The target is the adaptor protein ClpS core domain-containing protein from Mesangiospermae.

Target sequence: MAMPIAGLGKGGGVLDKPVIEKTTPGRESEFDLRKSRKLSPPFRVMLHNDNYNKREYVVQVLMKVIPGMTLDNAVNIMQEAHYNGLSMVIVCGQSDAEEHCTQLRGNGLLSTIEPASGGC

Starting binder: NDGGEPITFDTPVERAAFAILIRALELSRREKRRALRRLERLLRRESDAEARRNLRMFIDHLRRVIRNQ

In silico complex, binder last:
């Protein structure tokens, strides 16, 4: 245990963010260097159908909060969620997926995340 | 392009044009062509470079939809 204060970890669950590399700007930079920052397991950000938001609002939110989202993709995602009940928005690392899901929910959309590697 | 920056449509003309596009997607081919003409008219009257870019993006999308019907 090197130096960590692992000891400090007194705690299980210590993995909280502390182990995340601090090279990420604006994030927890005082944690660690040895964490597996370069390997975030992939997660799917999902959009669920809802009956309250107008279609144009859904597309606009997708384009606003999801990096790299094009009009064509946002329209397809909105239509798939409408007709199939569920659509995949993006696959990305867990931290990014959680952030995107939070942003989608913060704008009133129904969003969840799920592991991508387990789905097969 | 894929710079990762979010795209927003904040001006009244952009929001109106966006609504025209999205609503047209559920309409007949004839109504889609009418919506296209409305978007083209809005573009001709718009002087702001960013708004014009967004309007062209909407127009290009609707044209592809019509072509593929």

Every structure and every outcome described here is a computational prediction, and none has been measured.

We begin with F9L, in a loop near the binder's N-terminus, and the predicted effect is negative. F9 rests against the target's M63, whereas leucine lies against the target's Q60 instead. Methionine is a good partner for an aromatic ring, so losing that pairing may be the cost. The starting design remains our reference, the best design so far, on which each step is built.

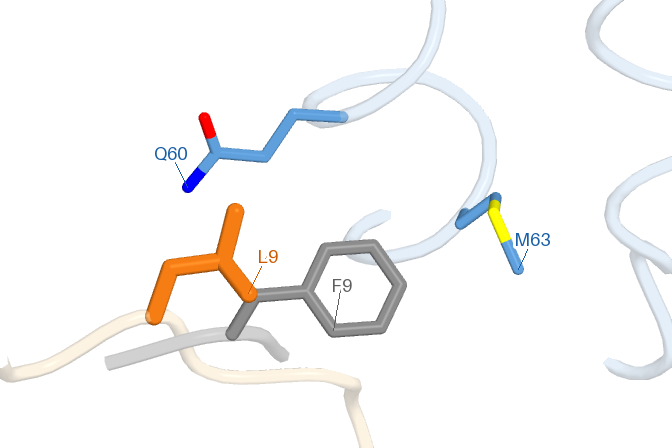
F9L beside the target's Q60 and M63, with the old side chain in gray, the new one in orange and target residues in blue. Dashes in these pictures mark polar contacts in a single prediction; the description keeps to bonds found in a majority of the models.

The next step combines F18G, I22Y and E26N in the binder's first helix, and gives a far poorer predicted binder. In the reference, F18 covers the target's E56, V59 and Q60, I22 lies against its R55 and E56, and E26 forms a salt bridge with R55. The variant cannot be placed on the target with confidence. Glycine removes a ring, tyrosine adds bulk and asparagine drops a charge, but we cannot separate their effects.

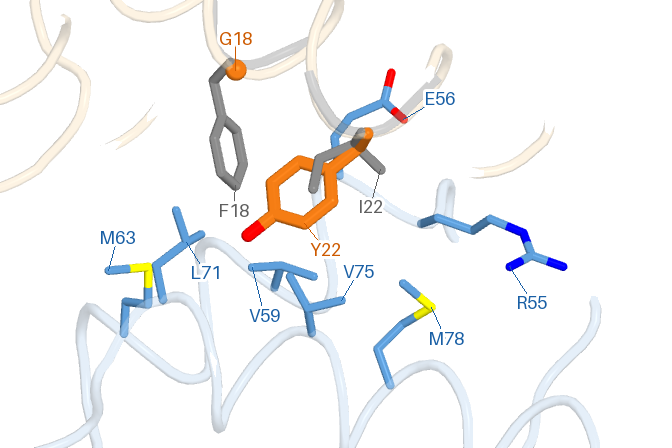
F18G and I22Y laid onto the earlier pose, near target residues including R55, E56 and V59.

With F9Q, the modelled interface deteriorates sharply. The ring that met the target's M63 becomes a polar amide, and no reliable pose emerges. Taken with the leucine result, this suggests that the site favors a large hydrophobic side chain.

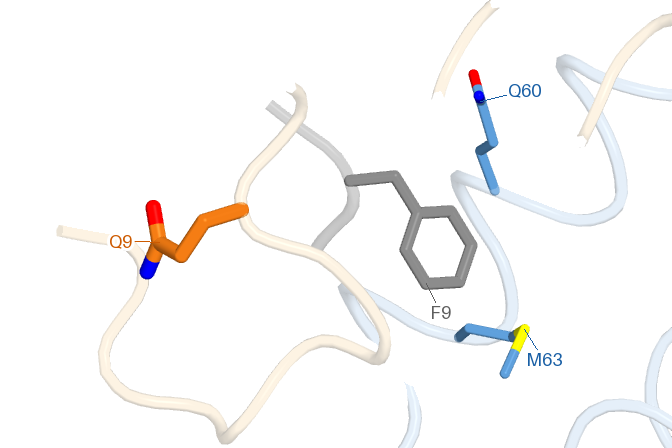
F9Q with the target's Q60 and M63.

Now take E26R, whose predicted effect is strongly negative. The glutamate pairs with the target's R55, while the arginine variant has no dependable pose. A plausible reason is that one positive charge now faces another.

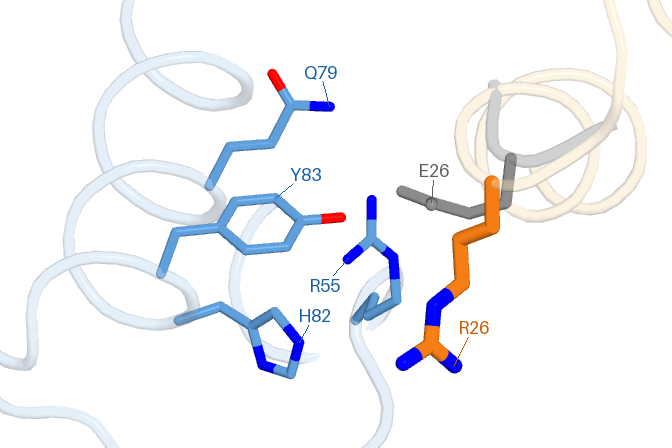
E26R with the target's R55, Q79, H82 and Y83.

We then try E26P together with F58Y and R64Y, both in the binder's third helix, and get a much poorer predicted binder. Beforehand, E26 and R64 make salt bridges to the target's R55 and D72, and F58 grazes its L71. Afterwards, the binding geometry is uncertain. Both charges are gone and proline tends to disrupt a helix, though no single substitution can be blamed.

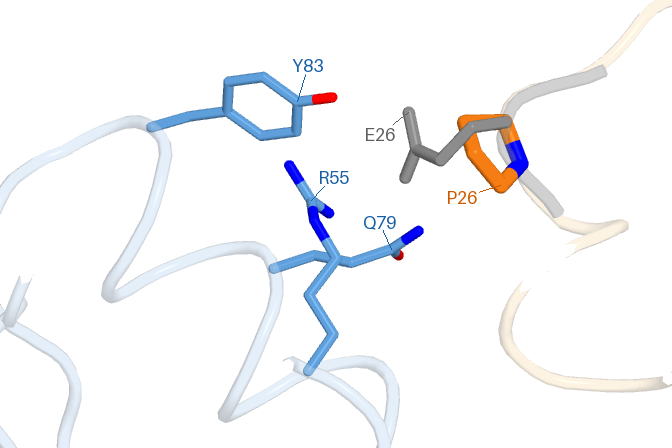
E26P laid onto the earlier pose, with the target's R55, Q79 and Y83.

Back in the binder's loop, I7L improves the modelled interface. I7 leans on the target's M63, yet leucine finds no consistent partner, and the binder's P6 also lets go of the target's K64. These contacts do not explain the gain. I7L is carried into the new reference.

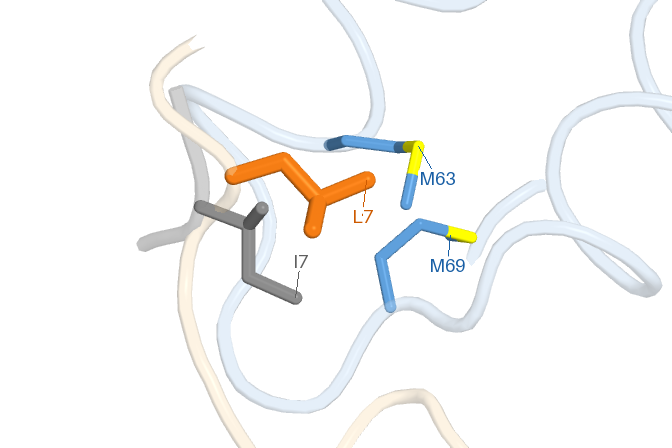
I7L with the target's M63 and M69.

For F58L, the predicted effect is positive. The phenylalanine sits against the target's L71 in this reference, and the smaller leucine only brushes it. Elsewhere, the binder's L7 picks up the target's K64, and F9 reaches L71. Perhaps removing bulk lets the loop settle differently. The reference now holds I7L and F58L.

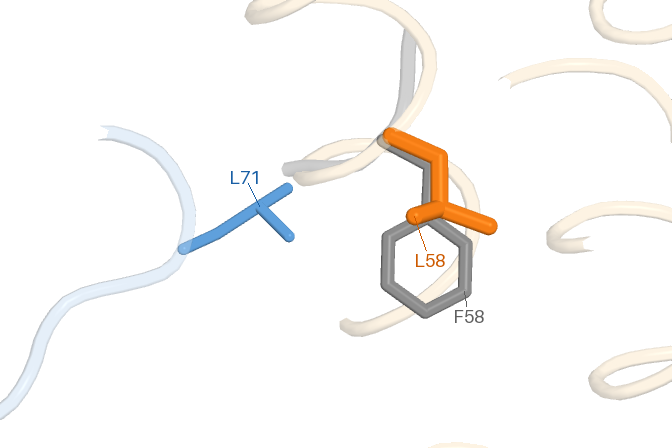
F58L beside the target's L71.

Next comes L7V, and the modelled interface deteriorates markedly. L7 now spans the target's Y57, Q60 and K64, while valine just skims M63 and K64. On the binder, T8 loses a backbone hydrogen bond to the target's Q60, F9 leaves L71, and E26 loses a hydrogen bond to Y83. New contacts from the binder's P6 to K64 and L25 to V75 evidently do not compensate. Valine may be too short to hold the loop in place.

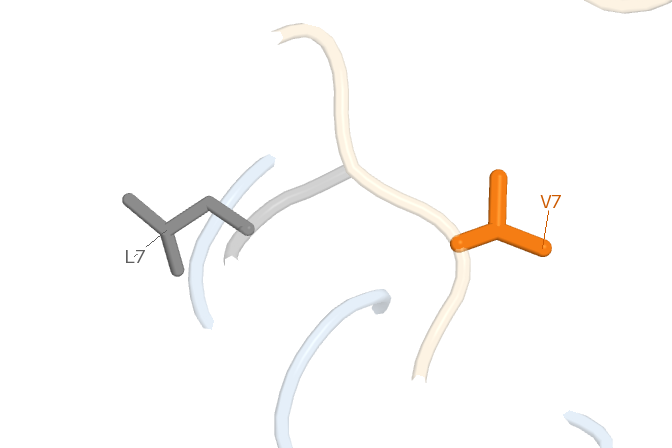
L7V with the old binder laid onto the new pose and no target residue near enough to be drawn.

On its own, I22Y makes a far poorer predicted binder. Isoleucine nestles against the target's R55 and E56, whose side chains offer nonpolar stems beneath their charged tips. With tyrosine, the complex has no trustworthy arrangement, probably because the ring is too large for that space.

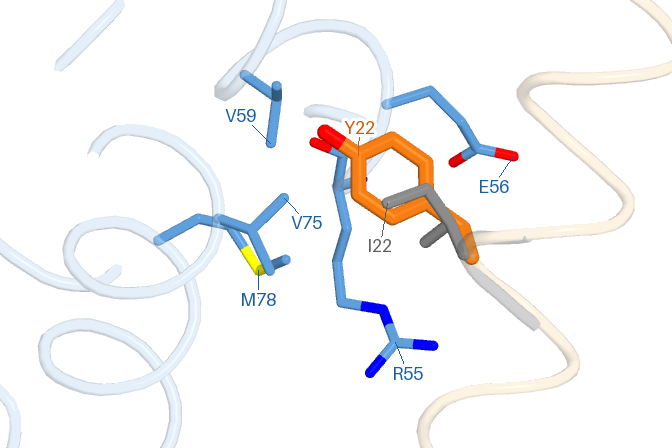
I22Y laid onto the earlier pose, near target residues including R55, E56 and V59.

The following step brings E5I in the loop, plus F18Y and E26K, and the predicted effect is heavily negative. In the reference, E5 touches the target's K64, F18 covers E56, V59 and Q60, and E26 engages R55 and Y83. The variant's placement is unresolved. Lysine facing R55 echoes the charge reversal in E26R, but the other substitutions may contribute too.

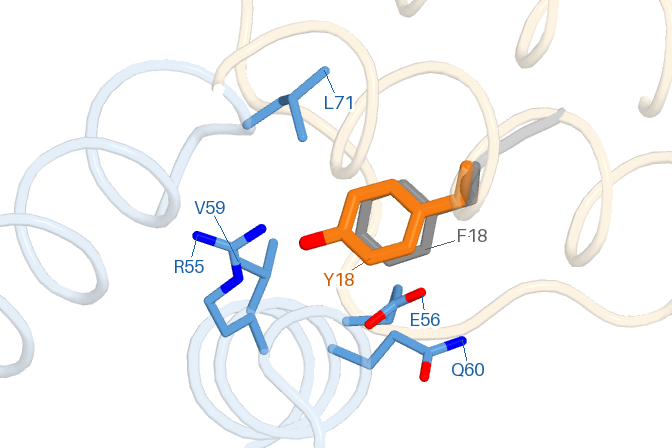
F18Y laid onto the earlier pose, near target residues including E56, V59 and Q60.

When we make L21A in the first helix, the modelled interface deteriorates greatly. L21 has only a glancing contact with the target's L71, and alanine has no lasting one. The wider change is in the binder's loop, where L7 abandons the target's Y57, Q60 and K64 for M63. The binder's R23 gains a salt bridge to E56, and its L25 meets V75, without rescuing the design. L21 may matter mostly as support for the binder's shape.

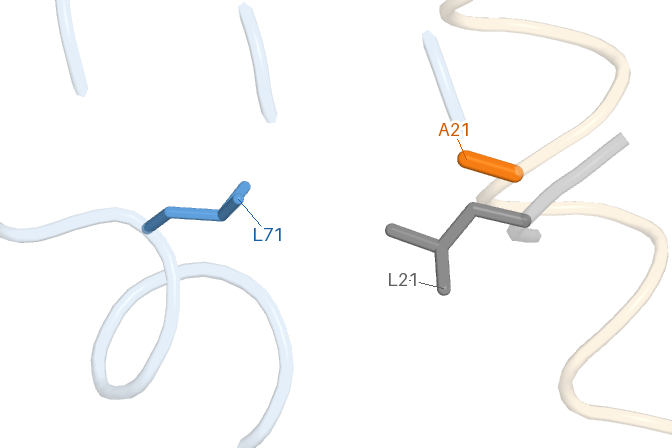
L21A beside the target's L71.

Now we combine L7I, F18V and H61Y, and obtain a better predicted binder. The restored I7 trades leucine's contacts with the target's Y57, Q60 and K64 for packing against M63, with a hydrogen bond between their backbones. V18 keeps the target's E56 and Q60 but no longer reaches V59. In the third helix, Y61 covers the target's L71, D72 and V75 as histidine did, without the hydrogen bond to D72.

The loop shifts as well. The binder's P6 and T8 meet the target's K64, T8 gives up its backbone bond to Q60, and F9 exchanges L71 for Q60. Backbone pairing could steady the loop, and a larger ring could suit the nonpolar L71 and V75, but we cannot assign the credit. All three substitutions enter the reference.

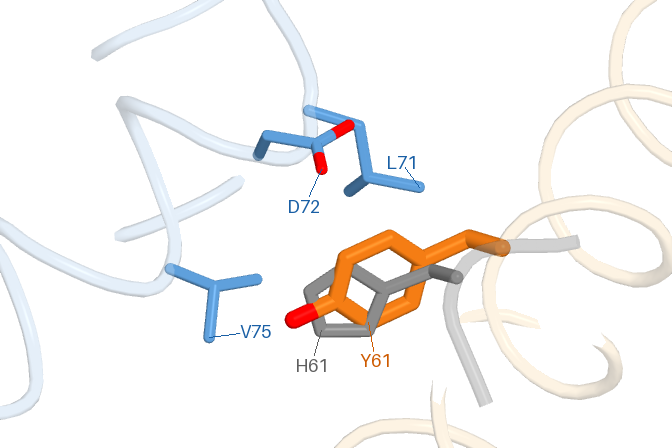
H61Y with the target's L71, D72 and V75.

With T8Q, the predicted effect is neutral. Threonine and glutamine both lie against the target's K64, suggesting that either polar side chain will serve at this loop position. The reference keeps T8.

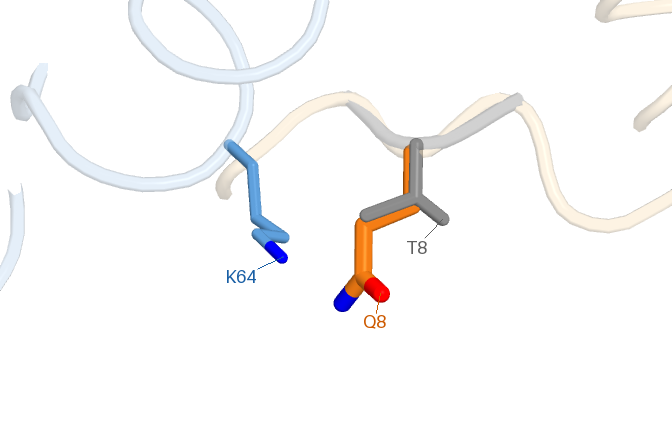
T8Q beside the target's K64.

We turn to R15P and E26D in the first helix, with E50K in the third, and the result is a much poorer predicted binder. R15 lightly touches the target's Q60, and proline loses that contact. D26 preserves the salt bridge to the target's R55, while neither residue at position 50 makes a sustained contact. Meanwhile, the binder's P6 and T8 release the target's K64, and I7 loses its backbone bond to M63. Proline might distort the helix and displace the loop, but it is not tested alone.

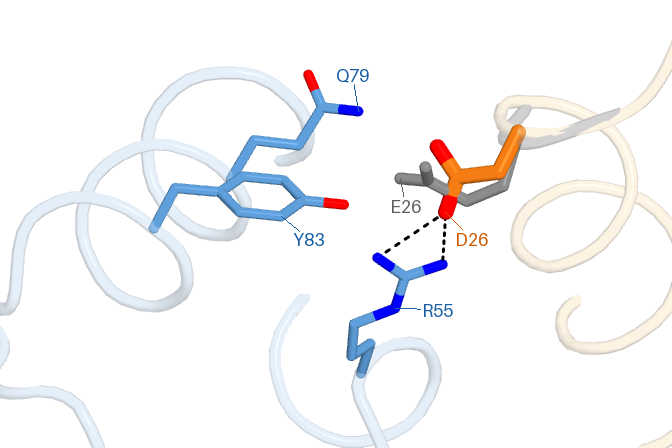
E26D with the target's R55, Q79 and Y83.

After R23S, the modelled interface is about as good as before. R23 forms a salt bridge with the target's E56 but also sits near its positively charged K54, and serine engages neither. The attraction and repulsion may roughly cancel. The reference retains R23.

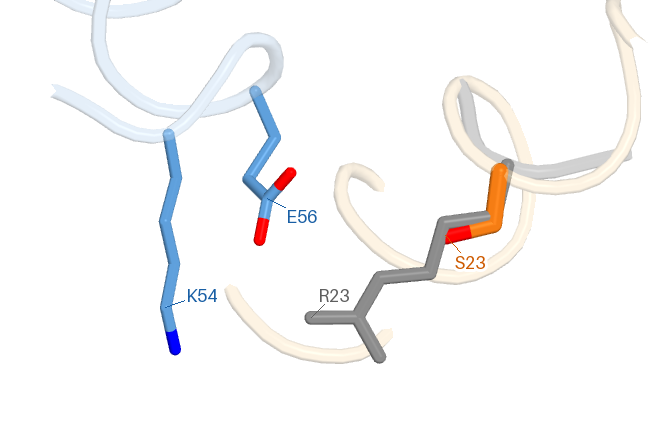
R23S with the target's K54 and E56.

E26Q gives a comparable predicted binder. The salt bridge to the target's R55 becomes a hydrogen bond, so a neutral partner of the same length appears to be enough. The reference keeps E26.

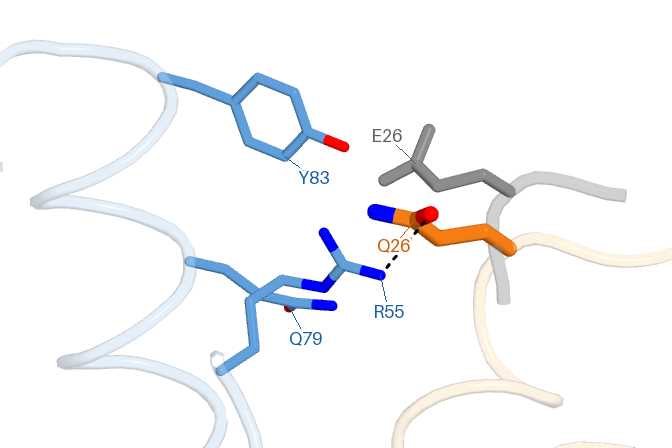
E26Q with the target's R55, Q79 and Y83.

The best design overall is therefore the reference produced by L7I, F18V and H61Y. It differs from the start by F18V, F58L and H61Y, since position 7 has returned to isoleucine. It is a far better predicted binder than the starting design, and its interface is modelled with confidence.

Final binder: NDGGEPITFDTPVERAAVAILIRALELSRREKRRALRRLERLLRRESDAEARRNLRMLIDYLRRVIRNQ

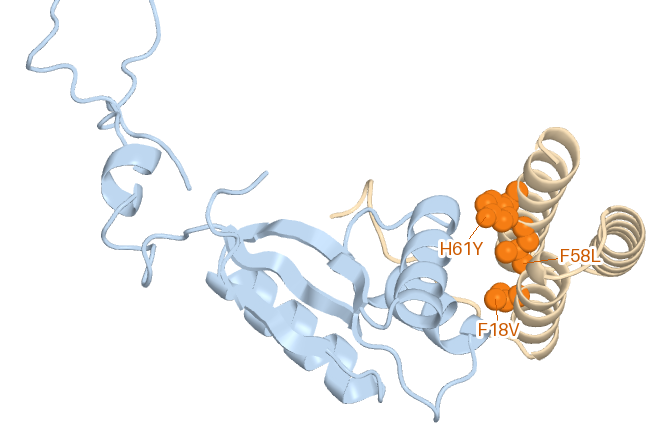
The whole final complex, with the target in pale blue, the binder in pale orange and side chains that differ from the start as orange spheres.

So what does this target want from a binder? Along its M63 and K64, the predictions favor a closely fitting loop at binder positions 6 to 9, with phenylalanine at 9 in preference to leucine or glutamine. Position 7 works with isoleucine or leucine, depending on the surrounding design, while valine fares badly.

In the first helix, they favor isoleucine at 22 against the target's R55, E56 and V59, and a supporting leucine at 21. Valine serves at 18 in the combination tried. Position 26 suits glutamate or glutamine facing the target's R55, and positions 8 and 23 show some freedom.

In the third helix, the favored design sets M57, L58 and Y61 against the nonpolar patch around the target's L71, and pairs R64 with the target's D72. Of these choices, only leucine at 58 is tested alone. The predictions argue against a positive charge at 26, a bulky ring at 22 and trimming 21 to alanine, and, less certainly, against proline or glycine in the first helix.